# Side-chain chemistry at an antibody interface with a helix-turn-helix protein

A charged protein surface poses a difficult problem for a binder, which must displace water from polar groups and compensate them with interactions of its own. The site examined here, on an HTH cro/C1-type domain-containing protein, was of this kind: its helices and adjoining loops mixed several carboxylates with basic and nonpolar side chains. All structures were computed, and effects on binding were predicted from them rather than measured.

The target sequence was: MAIILRLDRVMADRKISLNELSEKVGISNVNLSNLKTGKVKAIRFSTLEAICDVLDCQPGDIIEYHRTSDVKIRKEDATNNPADNPDIVNSGCSESLE

The starting binder was an antibody Fv: VH: EVQLVESGGGLVQPGGSLRLSCAASGFTLSSYFMSWVRQAPGKGLEWVSLILLRGSTYYADSVKGRFIISRDNSKNTLYLQMNSLRAEDTAVYYCARQKGLAGMAVWGQGTTVTVSS VL: DIQLTQSPSFLSASVGDRVTITCRASQGIDNILAWYQQKPGKAPKLLIYGTSNLESGVPSRFSGSGSGTEFKLTISSLQPEDFATYYCQQGDIEDPVTFGQGTRLEIK

Predicted complex (target, then binder):
Amino acid sequence: MAIILRLDRVMADRKISLNELSEKVGISNVNLSNLKTGKVKAIRFSTLEAICDVLDCQPGDIIEYHRTSDVKIRKEDATNNPADNPDIVNSGCSESLE
Amino acid sequence: EVQLVESGGGLVQPGGSLRLSCAASGFTLSSYFMSWVRQAPGKGLEWVSLILLRGSTYYADSVKGRFIISRDNSKNTLYLQMNSLRAEDTAVYYCARQKGLAGMAVWGQGTTVTVSS
Amino acid sequence: DIQLTQSPSFLSASVGDRVTITCRASQGIDNILAWYQQKPGKAPKLLIYGTSNLESGVPSRFSGSGSGTEFKLTISSLQPEDFATYYCQQGDIEDPVTFGQGTRLEIK
Repeated sequence: MAIILRLDRVMADRKISLNELSEKVGISNVNLSNLKTGKVKAIRFSTLEAICDVLDCQPGDIIEYHRTSDVKIRKEDATNNPADNPDIVNSGCSESLE
Repeated sequence: EVQLVESGGGLVQPGGSLRLSCAASGFTLSSYFMSWVRQAPGKGLEWVSLILLRGSTYYADSVKGRFIISRDNSKNTLYLQMNSLRAEDTAVYYCARQKGLAGMAVWGQGTTVTVSS
Repeated sequence: DIQLTQSPSFLSASVGDRVTITCRASQGIDNILAWYQQKPGKAPKLLIYGTSNLESGVPSRFSGSGSGTEFKLTISSLQPEDFATYYCQQGDIEDPVTFGQGTRLEIK
């Protein structure tokens, strides 16, 4: 997933448990666990604001964009022949592709 | 034991002022969203004001500019300063500890404010 | 402003009945809806938070559901202590708190 939530990191930095955050923000343990594991497709701005206020953080501390899925998509595709895949310009540019 | 106890209610004339207090015990008040909610005699619940952990405040339109929510962390106490009181401010006033914006899990017993001439 | 309208405003029911109370929002809201029980002369008691999460110590006969503009509180088998007034409540930072007008549940 290209966008991930790093709620686990911020919670660890603030030394707040899932149960404590649940009680302070009003999000169930199940929904918080789903946020931590990336099982949600969206987060409401009101929810994000409440989390940030309780954790004393910025949205950017929680939301990250990763290109790792682009690297994983190119990892060991069925094609071994670069000439057979004209959309892949170089295999040596595995670090980042934009 | 987690508890909220309101005080400071009473009888006041229109245009007068009162300050309500809400003493918290069993938890740190500044670690939660806190609200004032009122209920006029025989009527439903009406939210009045909210204070967030970082001190941002919100008010119902009906009280904006007349009421001030505040807290004193050293006394673990929430306040509602009520100015320019009107007859329609007559109610039982509750303080409540919120679960973020998803609900209010802890309530006080309420304090009664009566505004009449 | 978000307005919450409960239906019915008044309900007469018997012990053992299944009861459903509906809360409708004037516009779509996130699933940040709470239900409260209030008895005369007492503070409200939280039953459900975040639309469907049962508050600690609340009997499992209470449940909440819904999304968007329509939310429901269900009591699966009504008990004598359940006769009270019920309120729904939404929360949002820009329109922080709104209550429904209430539903009074009485013994038939």

Residues were numbered sequentially along each chain, without an antibody numbering scheme. Each variant was made from the best design so far, termed the incumbent, and compared with it. The starting design could not be placed reliably on the target.

## 1. Heavy-chain p.Leu53Phe, p.Gly100Lys and p.Leu101Ile

With heavy-chain p.Leu53Phe in CDR-H2 and p.Gly100Lys and p.Leu101Ile in CDR-H3, the predicted grip on the target loosened. The mutations added aromatic bulk, replaced a flexible glycine with a cation and moved a side-chain branch. Neither design had a dependable pose, so contacts could not explain the loss. The starting design was retained.

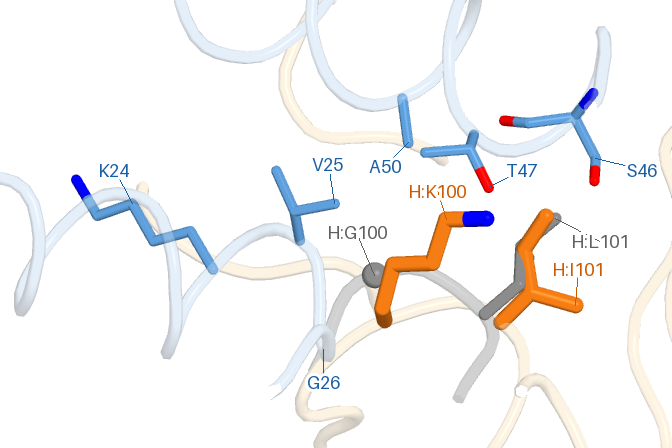
Heavy-chain p.Gly100Lys and p.Leu101Ile, with old side chains in gray, new ones in orange and target residues, including Lys24, Val25, Ser46 and Ala50, in blue. The close-ups each come from a single predicted structure, whose polar contacts are dashed; the description keeps to bonds found in a majority of the models.

## 2. Heavy-chain p.Leu52Ile

The modelled interface for heavy-chain p.Leu52Ile was likely worse than the incumbent's. Isoleucine branches closer to the backbone and may have suited this CDR-H2 position less well, but both poses were too uncertain to tell. The mutation was discarded.

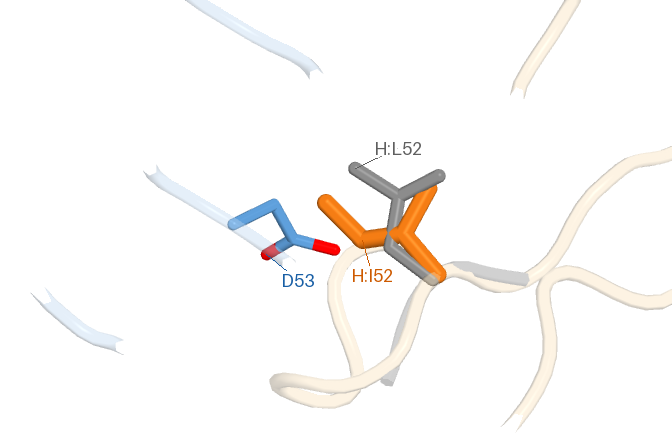
Heavy-chain p.Leu52Ile near target Asp53, with the old binder superposed on the new pose.

## 3. Light-chain p.Ile32Thr

Put simply, light-chain p.Ile32Thr was predicted to leave the binder sticking much as before. This CDR-L1 mutation introduced a hydroxyl while preserving β-branching. The binding geometry remained unresolved, and the incumbent stood.

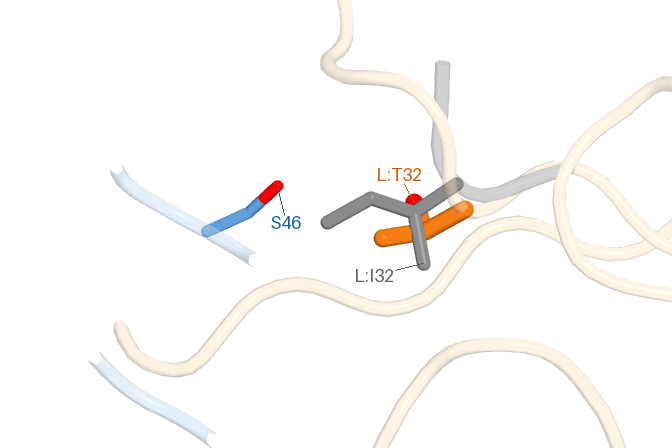
Light-chain p.Ile32Thr near target Ser46, with the old binder superposed on the new pose.

## 4. Heavy-chain p.Ala105Tyr

The complex containing heavy-chain p.Ala105Tyr was predicted to hold together more tightly than the incumbent's. A credible pose now emerged, in which this CDR-H3 tyrosine lay against target Glu23 and hydrogen-bonded to it. Unlike alanine, tyrosine can both cover a glutamate's methylenes and donate a hydrogen bond to its carboxylate, which plausibly explained the gain. This variant became the incumbent.

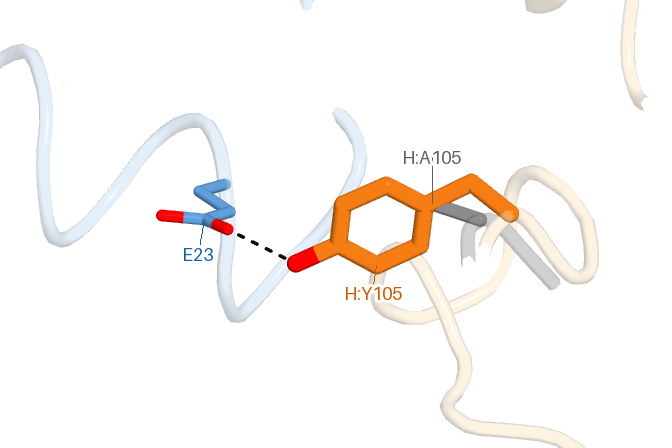
Heavy-chain p.Ala105Tyr beside target Glu23.

## 5. Heavy-chain p.Arg97Asn with light-chain p.Tyr49Phe and p.Asn53Ser

For heavy-chain p.Arg97Asn with light-chain p.Tyr49Phe and p.Asn53Ser, the prediction was that binding went down. In the incumbent, Arg97 of CDR-H3 formed a salt bridge with target Glu23, while light-chain Tyr49 (framework) and Asn53 (CDR-L2) only grazed target Gly26 and Ser28, respectively. The variant lacked a reliable pose and was dropped. Removal of the salt bridge seemed the likeliest cause, although it was not tested alone.

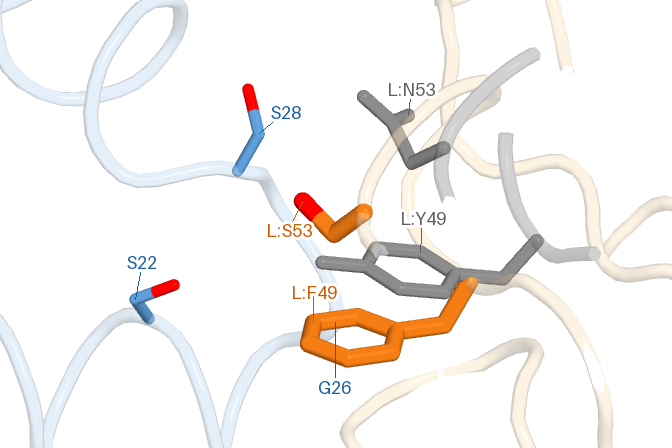
Light-chain p.Tyr49Phe and p.Asn53Ser with target Ser22, Gly26 and Ser28.

## 6. Heavy-chain p.Leu53Phe

With heavy-chain p.Leu53Phe alone, the computed grip loosened greatly. The CDR-H2 leucine had rested against target Val54 and made a backbone hydrogen bond to target Asp53, whereas the variant could not be positioned with confidence. A rigid ring was probably too bulky for this close approach to the helix. Leucine was kept.

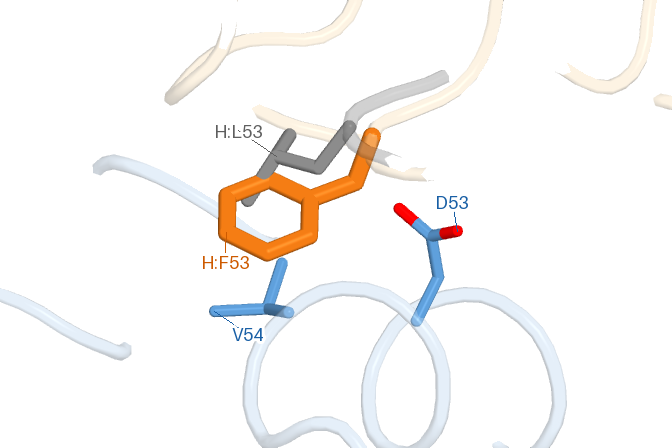
Heavy-chain p.Leu53Phe near target Asp53 and Val54, with the variant superposed on the earlier design's pose.

## 7. Heavy-chain p.Lys99Arg

The modelled interface for heavy-chain p.Lys99Arg was likely better than the incumbent's. Lysine at this CDR-H3 position had brushed target Glu23, Val25 and Gly26; arginine, in a shifted pose, brushed only Glu23 and Gly26. These faint contacts did not explain the gain, though arginine's more widely spread charge may have suited the acidic neighbourhood. The mutation was carried forward.

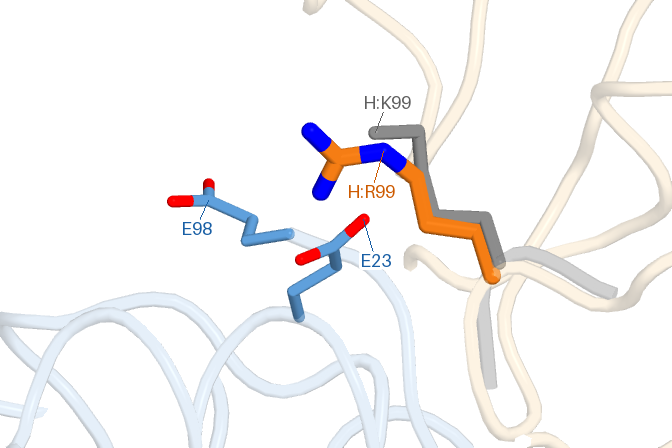
Heavy-chain p.Lys99Arg with target Glu23 and Glu98, the old binder being superposed on the new pose.

## 8. Heavy-chain p.Phe33Tyr

In plain terms, heavy-chain p.Phe33Tyr was expected to make the binder stick far less tightly. The CDR-H1 phenylalanine had covered target Ala50 and Val54, and with tyrosine no trustworthy pose remained. This nonpolar patch presumably offered the added hydroxyl too little room or no hydrogen-bonding partner. The variant was rejected.

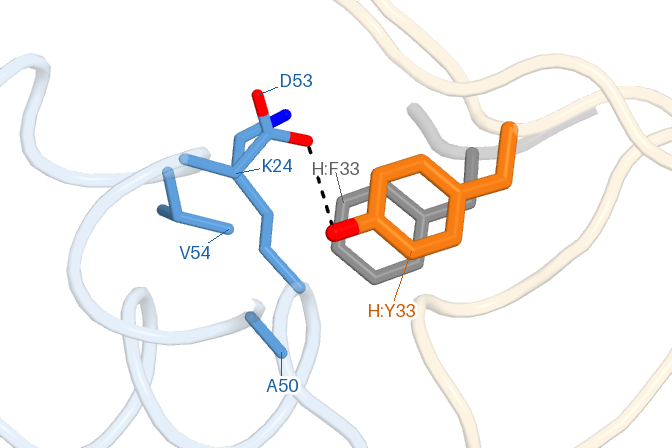
Heavy-chain p.Phe33Tyr among target Lys24, Ala50, Asp53 and Val54.

## 9. Light-chain p.Glu94His

The complex with light-chain p.Glu94His was computed to be tighter than the incumbent's. The CDR-L3 glutamate had held its negative charge close to target Glu49. Histidine instead hydrogen-bonded to that residue and settled against target Phe45 and Ser46. Replacing repulsion with complementary contacts apparently outweighed the loss of a salt bridge between light-chain Asp92 and target Arg44. This variant became the incumbent.

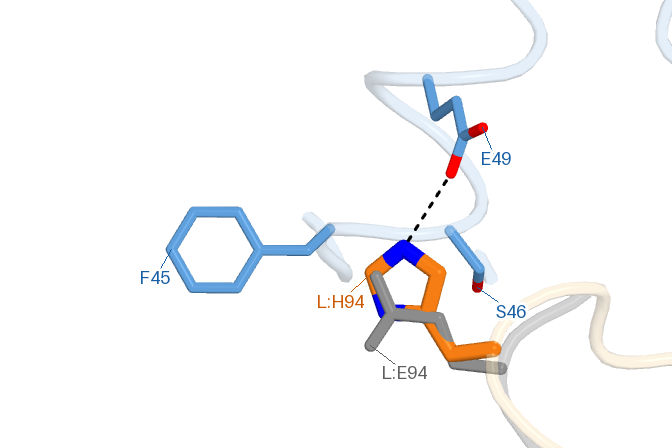
Light-chain p.Glu94His with target Phe45, Ser46 and Glu49.

## 10. Heavy-chain p.Leu29Ile and p.Leu53Ile with light-chain p.Ile32Pro

For heavy-chain p.Leu29Ile and p.Leu53Ile with light-chain p.Ile32Pro, predicted binding went up. Heavy-chain residue 29, in CDR-H1, had no persistent target contact in either form, and heavy-chain Ile53 preserved leucine's backbone hydrogen bond to target Asp53 and its contact with Val54. Light-chain Pro32 met target Glu98, whereas isoleucine had lacked a stable partner.

Elsewhere, heavy-chain Phe33 gained contact with target Asp53, and light-chain Asn31 gained a hydrogen bond to target Arg44. Proline may have stiffened CDR-L1 in a useful shape, but no single mutation could be credited. All three were carried forward.

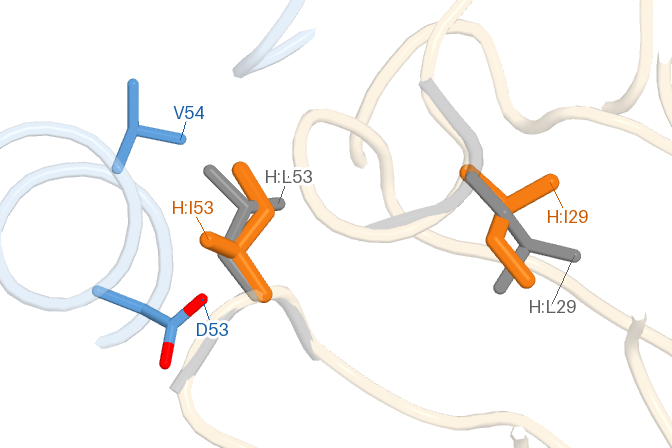
Heavy-chain p.Leu53Ile and p.Leu29Ile with target Asp53 and Val54.

## 11. Heavy-chain p.Phe33Leu

The predicted grip of the heavy-chain p.Phe33Leu variant slackened severely. Phenylalanine had spanned target Ala50, Asp53 and Val54, but leucine left the pose ill defined. Taken with the tyrosine result, this suggested that the patch required a broad, flat, unsubstituted ring, and that hydrophobicity alone was insufficient. Phenylalanine was retained.

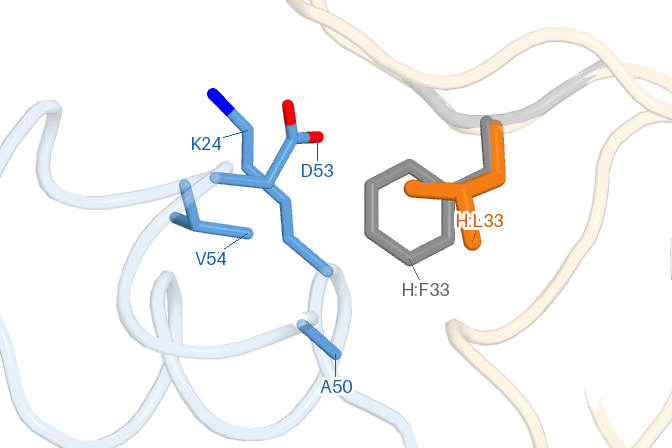
Heavy-chain p.Phe33Leu among target Lys24, Ala50, Asp53 and Val54.

## 12. Heavy-chain p.Tyr32Asp

The computed interface for heavy-chain p.Tyr32Asp was likely worse than the incumbent's. The CDR-H1 tyrosine had leaned on target Lys24; aspartate formed a salt bridge with it, and light-chain Ile93 gained contact with target Ala50. However, target Glu23 lost both its salt bridge with heavy-chain Arg97 and its main-chain hydrogen bond with heavy-chain Gly100, while heavy-chain Phe33 lost contact with target Asp53. The new ion pair apparently cost more than it returned, perhaps because it brought another carboxylate near Glu23. The incumbent stood.

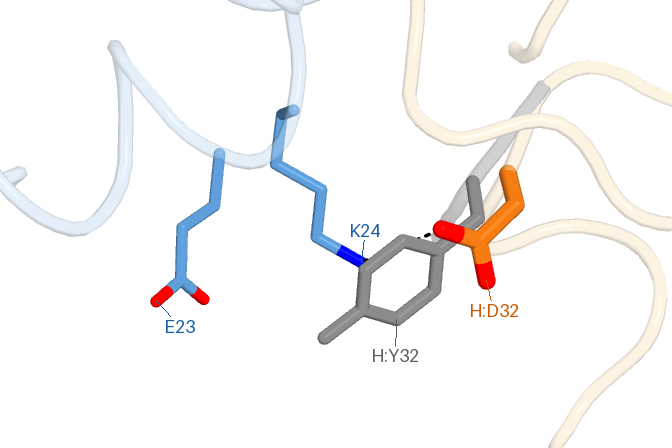
Heavy-chain p.Tyr32Asp beside target Glu23 and Lys24.

## 13. Light-chain p.Val97Ile

Put simply, light-chain p.Val97Ile left the binder sticking about as before in the model. Neither side chain at this CDR-L3 position engaged the target consistently, so the extra methylene presumably had little to act upon. The mutation was not adopted.

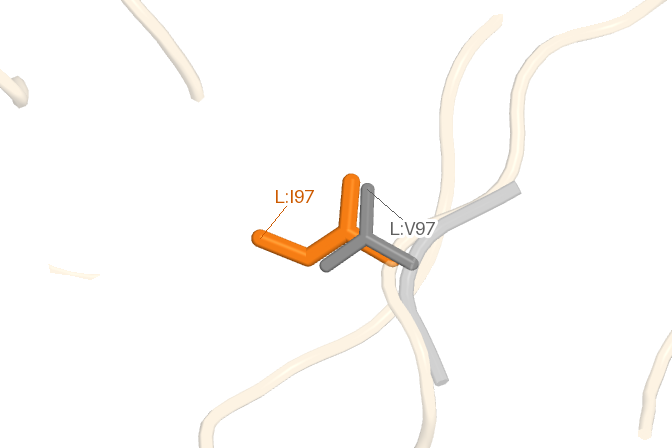
Light-chain p.Val97Ile, with no target residue near enough to be drawn.

## 14. Light-chain p.Asn53Thr

The complex with light-chain p.Asn53Thr was predicted to be about as tight as the incumbent's. Asparagine had only skimmed target Ser28, and threonine made no lasting contact, suggesting that this CDR-L2 position contributed little. Asparagine was kept.

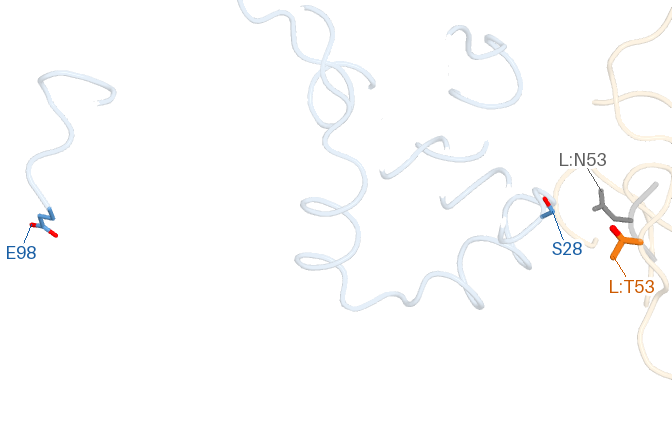
Light-chain p.Asn53Thr with target Ser28 and Glu98.

## 15. Heavy-chain p.Tyr32Phe and p.Tyr58Phe with light-chain p.Thr51Arg

For heavy-chain p.Tyr32Phe and p.Tyr58Phe with light-chain p.Thr51Arg, predicted binding was essentially flat. Heavy-chain Phe32 kept the ring's contact with target Lys24 and also reached Glu23, while Phe58 in CDR-H2 gave up tyrosine's hydrogen bond to target Glu49. Light-chain residue 51, in CDR-L2, had no regular target partner before or after. A gain and a loss may have cancelled, or each may have mattered little. None of the mutations was carried forward.

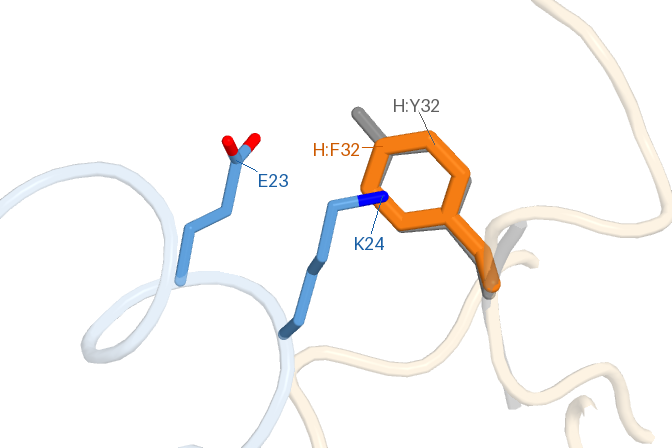
Heavy-chain p.Tyr32Phe beside target Glu23 and Lys24.

## 16. Heavy-chain p.Ile53Leu, p.Arg54Lys and p.Arg99Phe

With heavy-chain p.Ile53Leu, p.Arg54Lys and p.Arg99Phe, the modelled grip loosened sharply. Both CDR-H2 residues kept their backbone hydrogen bonds to target Asp53, with Leu53 still against target Val54 and Lys54 against target Asp53 and Asp56. Heavy-chain Phe99 pressed on target Glu23, where arginine had lightly touched Glu23, Val25 and Gly26. Meanwhile, heavy-chain Tyr32 and Phe33 lost their respective contacts with target Lys24 and Asp53. Suspicion fell on position 99, the only one to lose a charge, but this variant could not separate the causes. It was discarded.

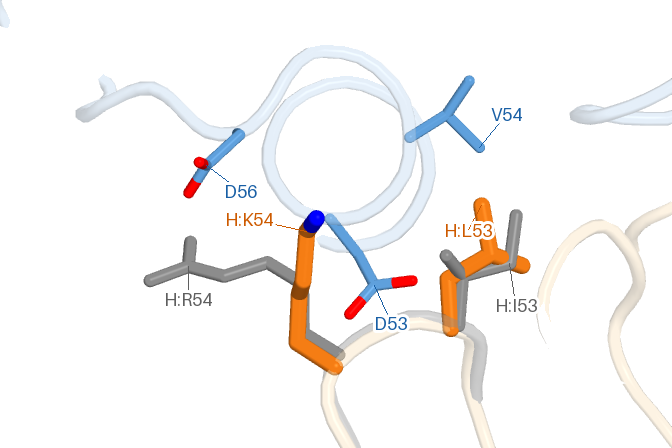
Heavy-chain p.Arg54Lys and p.Ile53Leu near target Asp53, Val54 and Asp56, with the old binder superposed on the new pose.

## 17. Heavy-chain p.Arg99Val

The modelled interface for heavy-chain p.Arg99Val was likely far worse than the incumbent's. Valine sat against target Glu23 in place of arginine's glancing contacts, but Glu23 lost its main-chain hydrogen bond with heavy-chain Gly100 and its packing with heavy-chain Tyr105. Across the four residues tried here, the results suggested that a long cation, preferably arginine, supported CDR-H3 beside this glutamate despite making little direct contact. Arginine was retained.

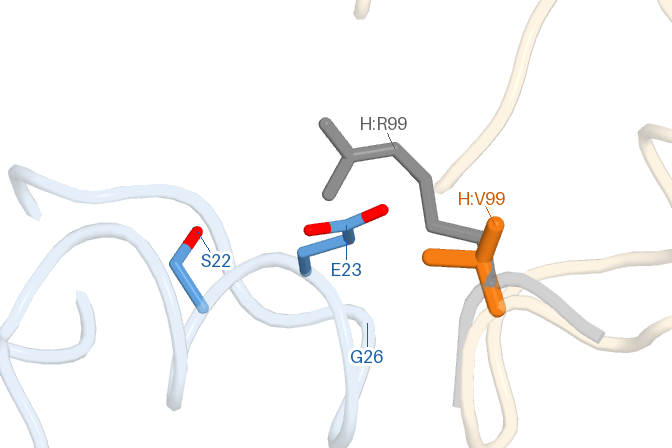
Heavy-chain p.Arg99Val with target Ser22, Glu23 and Gly26.

## The resulting design and the preferences of the site

The best design overall was variant 10: VH: EVQLVESGGGLVQPGGSLRLSCAASGFTISSYFMSWVRQAPGKGLEWVSLILIRGSTYYADSVKGRFIISRDNSKNTLYLQMNSLRAEDTAVYYCARQRGLAGMYVWGQGTTVTVSS VL: DIQLTQSPSFLSASVGDRVTITCRASQGIDNPLAWYQQKPGKAPKLLIYGTSNLESGVPSRFSGSGSGTEFKLTISSLQPEDFATYYCQQGDIHDPVTFGQGTRLEIK

It carried heavy-chain p.Leu29Ile, p.Leu53Ile, p.Lys99Arg and p.Ala105Tyr, together with light-chain p.Ile32Pro and p.Glu94His. Its predicted binding was far better than that of the starting design, although the interface was modelled with only moderate confidence.

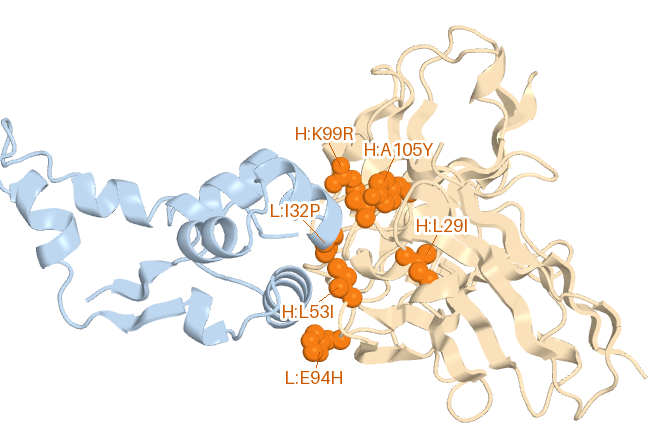
The whole final complex, with the target in pale blue, the binder in pale orange and side chains that differ from the start as orange spheres.

Around target Glu23, the predictions favored cations and hydrogen-bond donors in the heavy chain: Arg97 for a salt bridge, Tyr105 for packing and a hydrogen bond, and arginine nearby at position 99. Heavy-chain Gly100 and Leu101 paired their main chain with that of target residues 23 to 25, while an aromatic ring at heavy-chain position 32 covered target Lys24.

Over target Ala50, Asp53 and Val54, the predictions favored close steric fit, with phenylalanine at heavy-chain position 33 and a branched aliphatic residue at heavy-chain position 53, flanked by Leu52 and Arg54. Near target Glu49, they preferred histidine to glutamate at light-chain position 94. Light-chain Asp30 and Asn31 engaged target Arg44, and light-chain Pro32 reached target Glu98, although their separate contributions were not established. Conservative mutations at light-chain positions 53 and 97 offered no advantage.

The predictions disfavored tyrosine or leucine at heavy-chain position 33, an aromatic ring at heavy-chain position 53, nonpolar residues at heavy-chain position 99, and carboxylates near the target's own. Above all, they favored designs that added contacts while preserving both the polar network around target Glu23 and the fit over its Ala50 and Val54.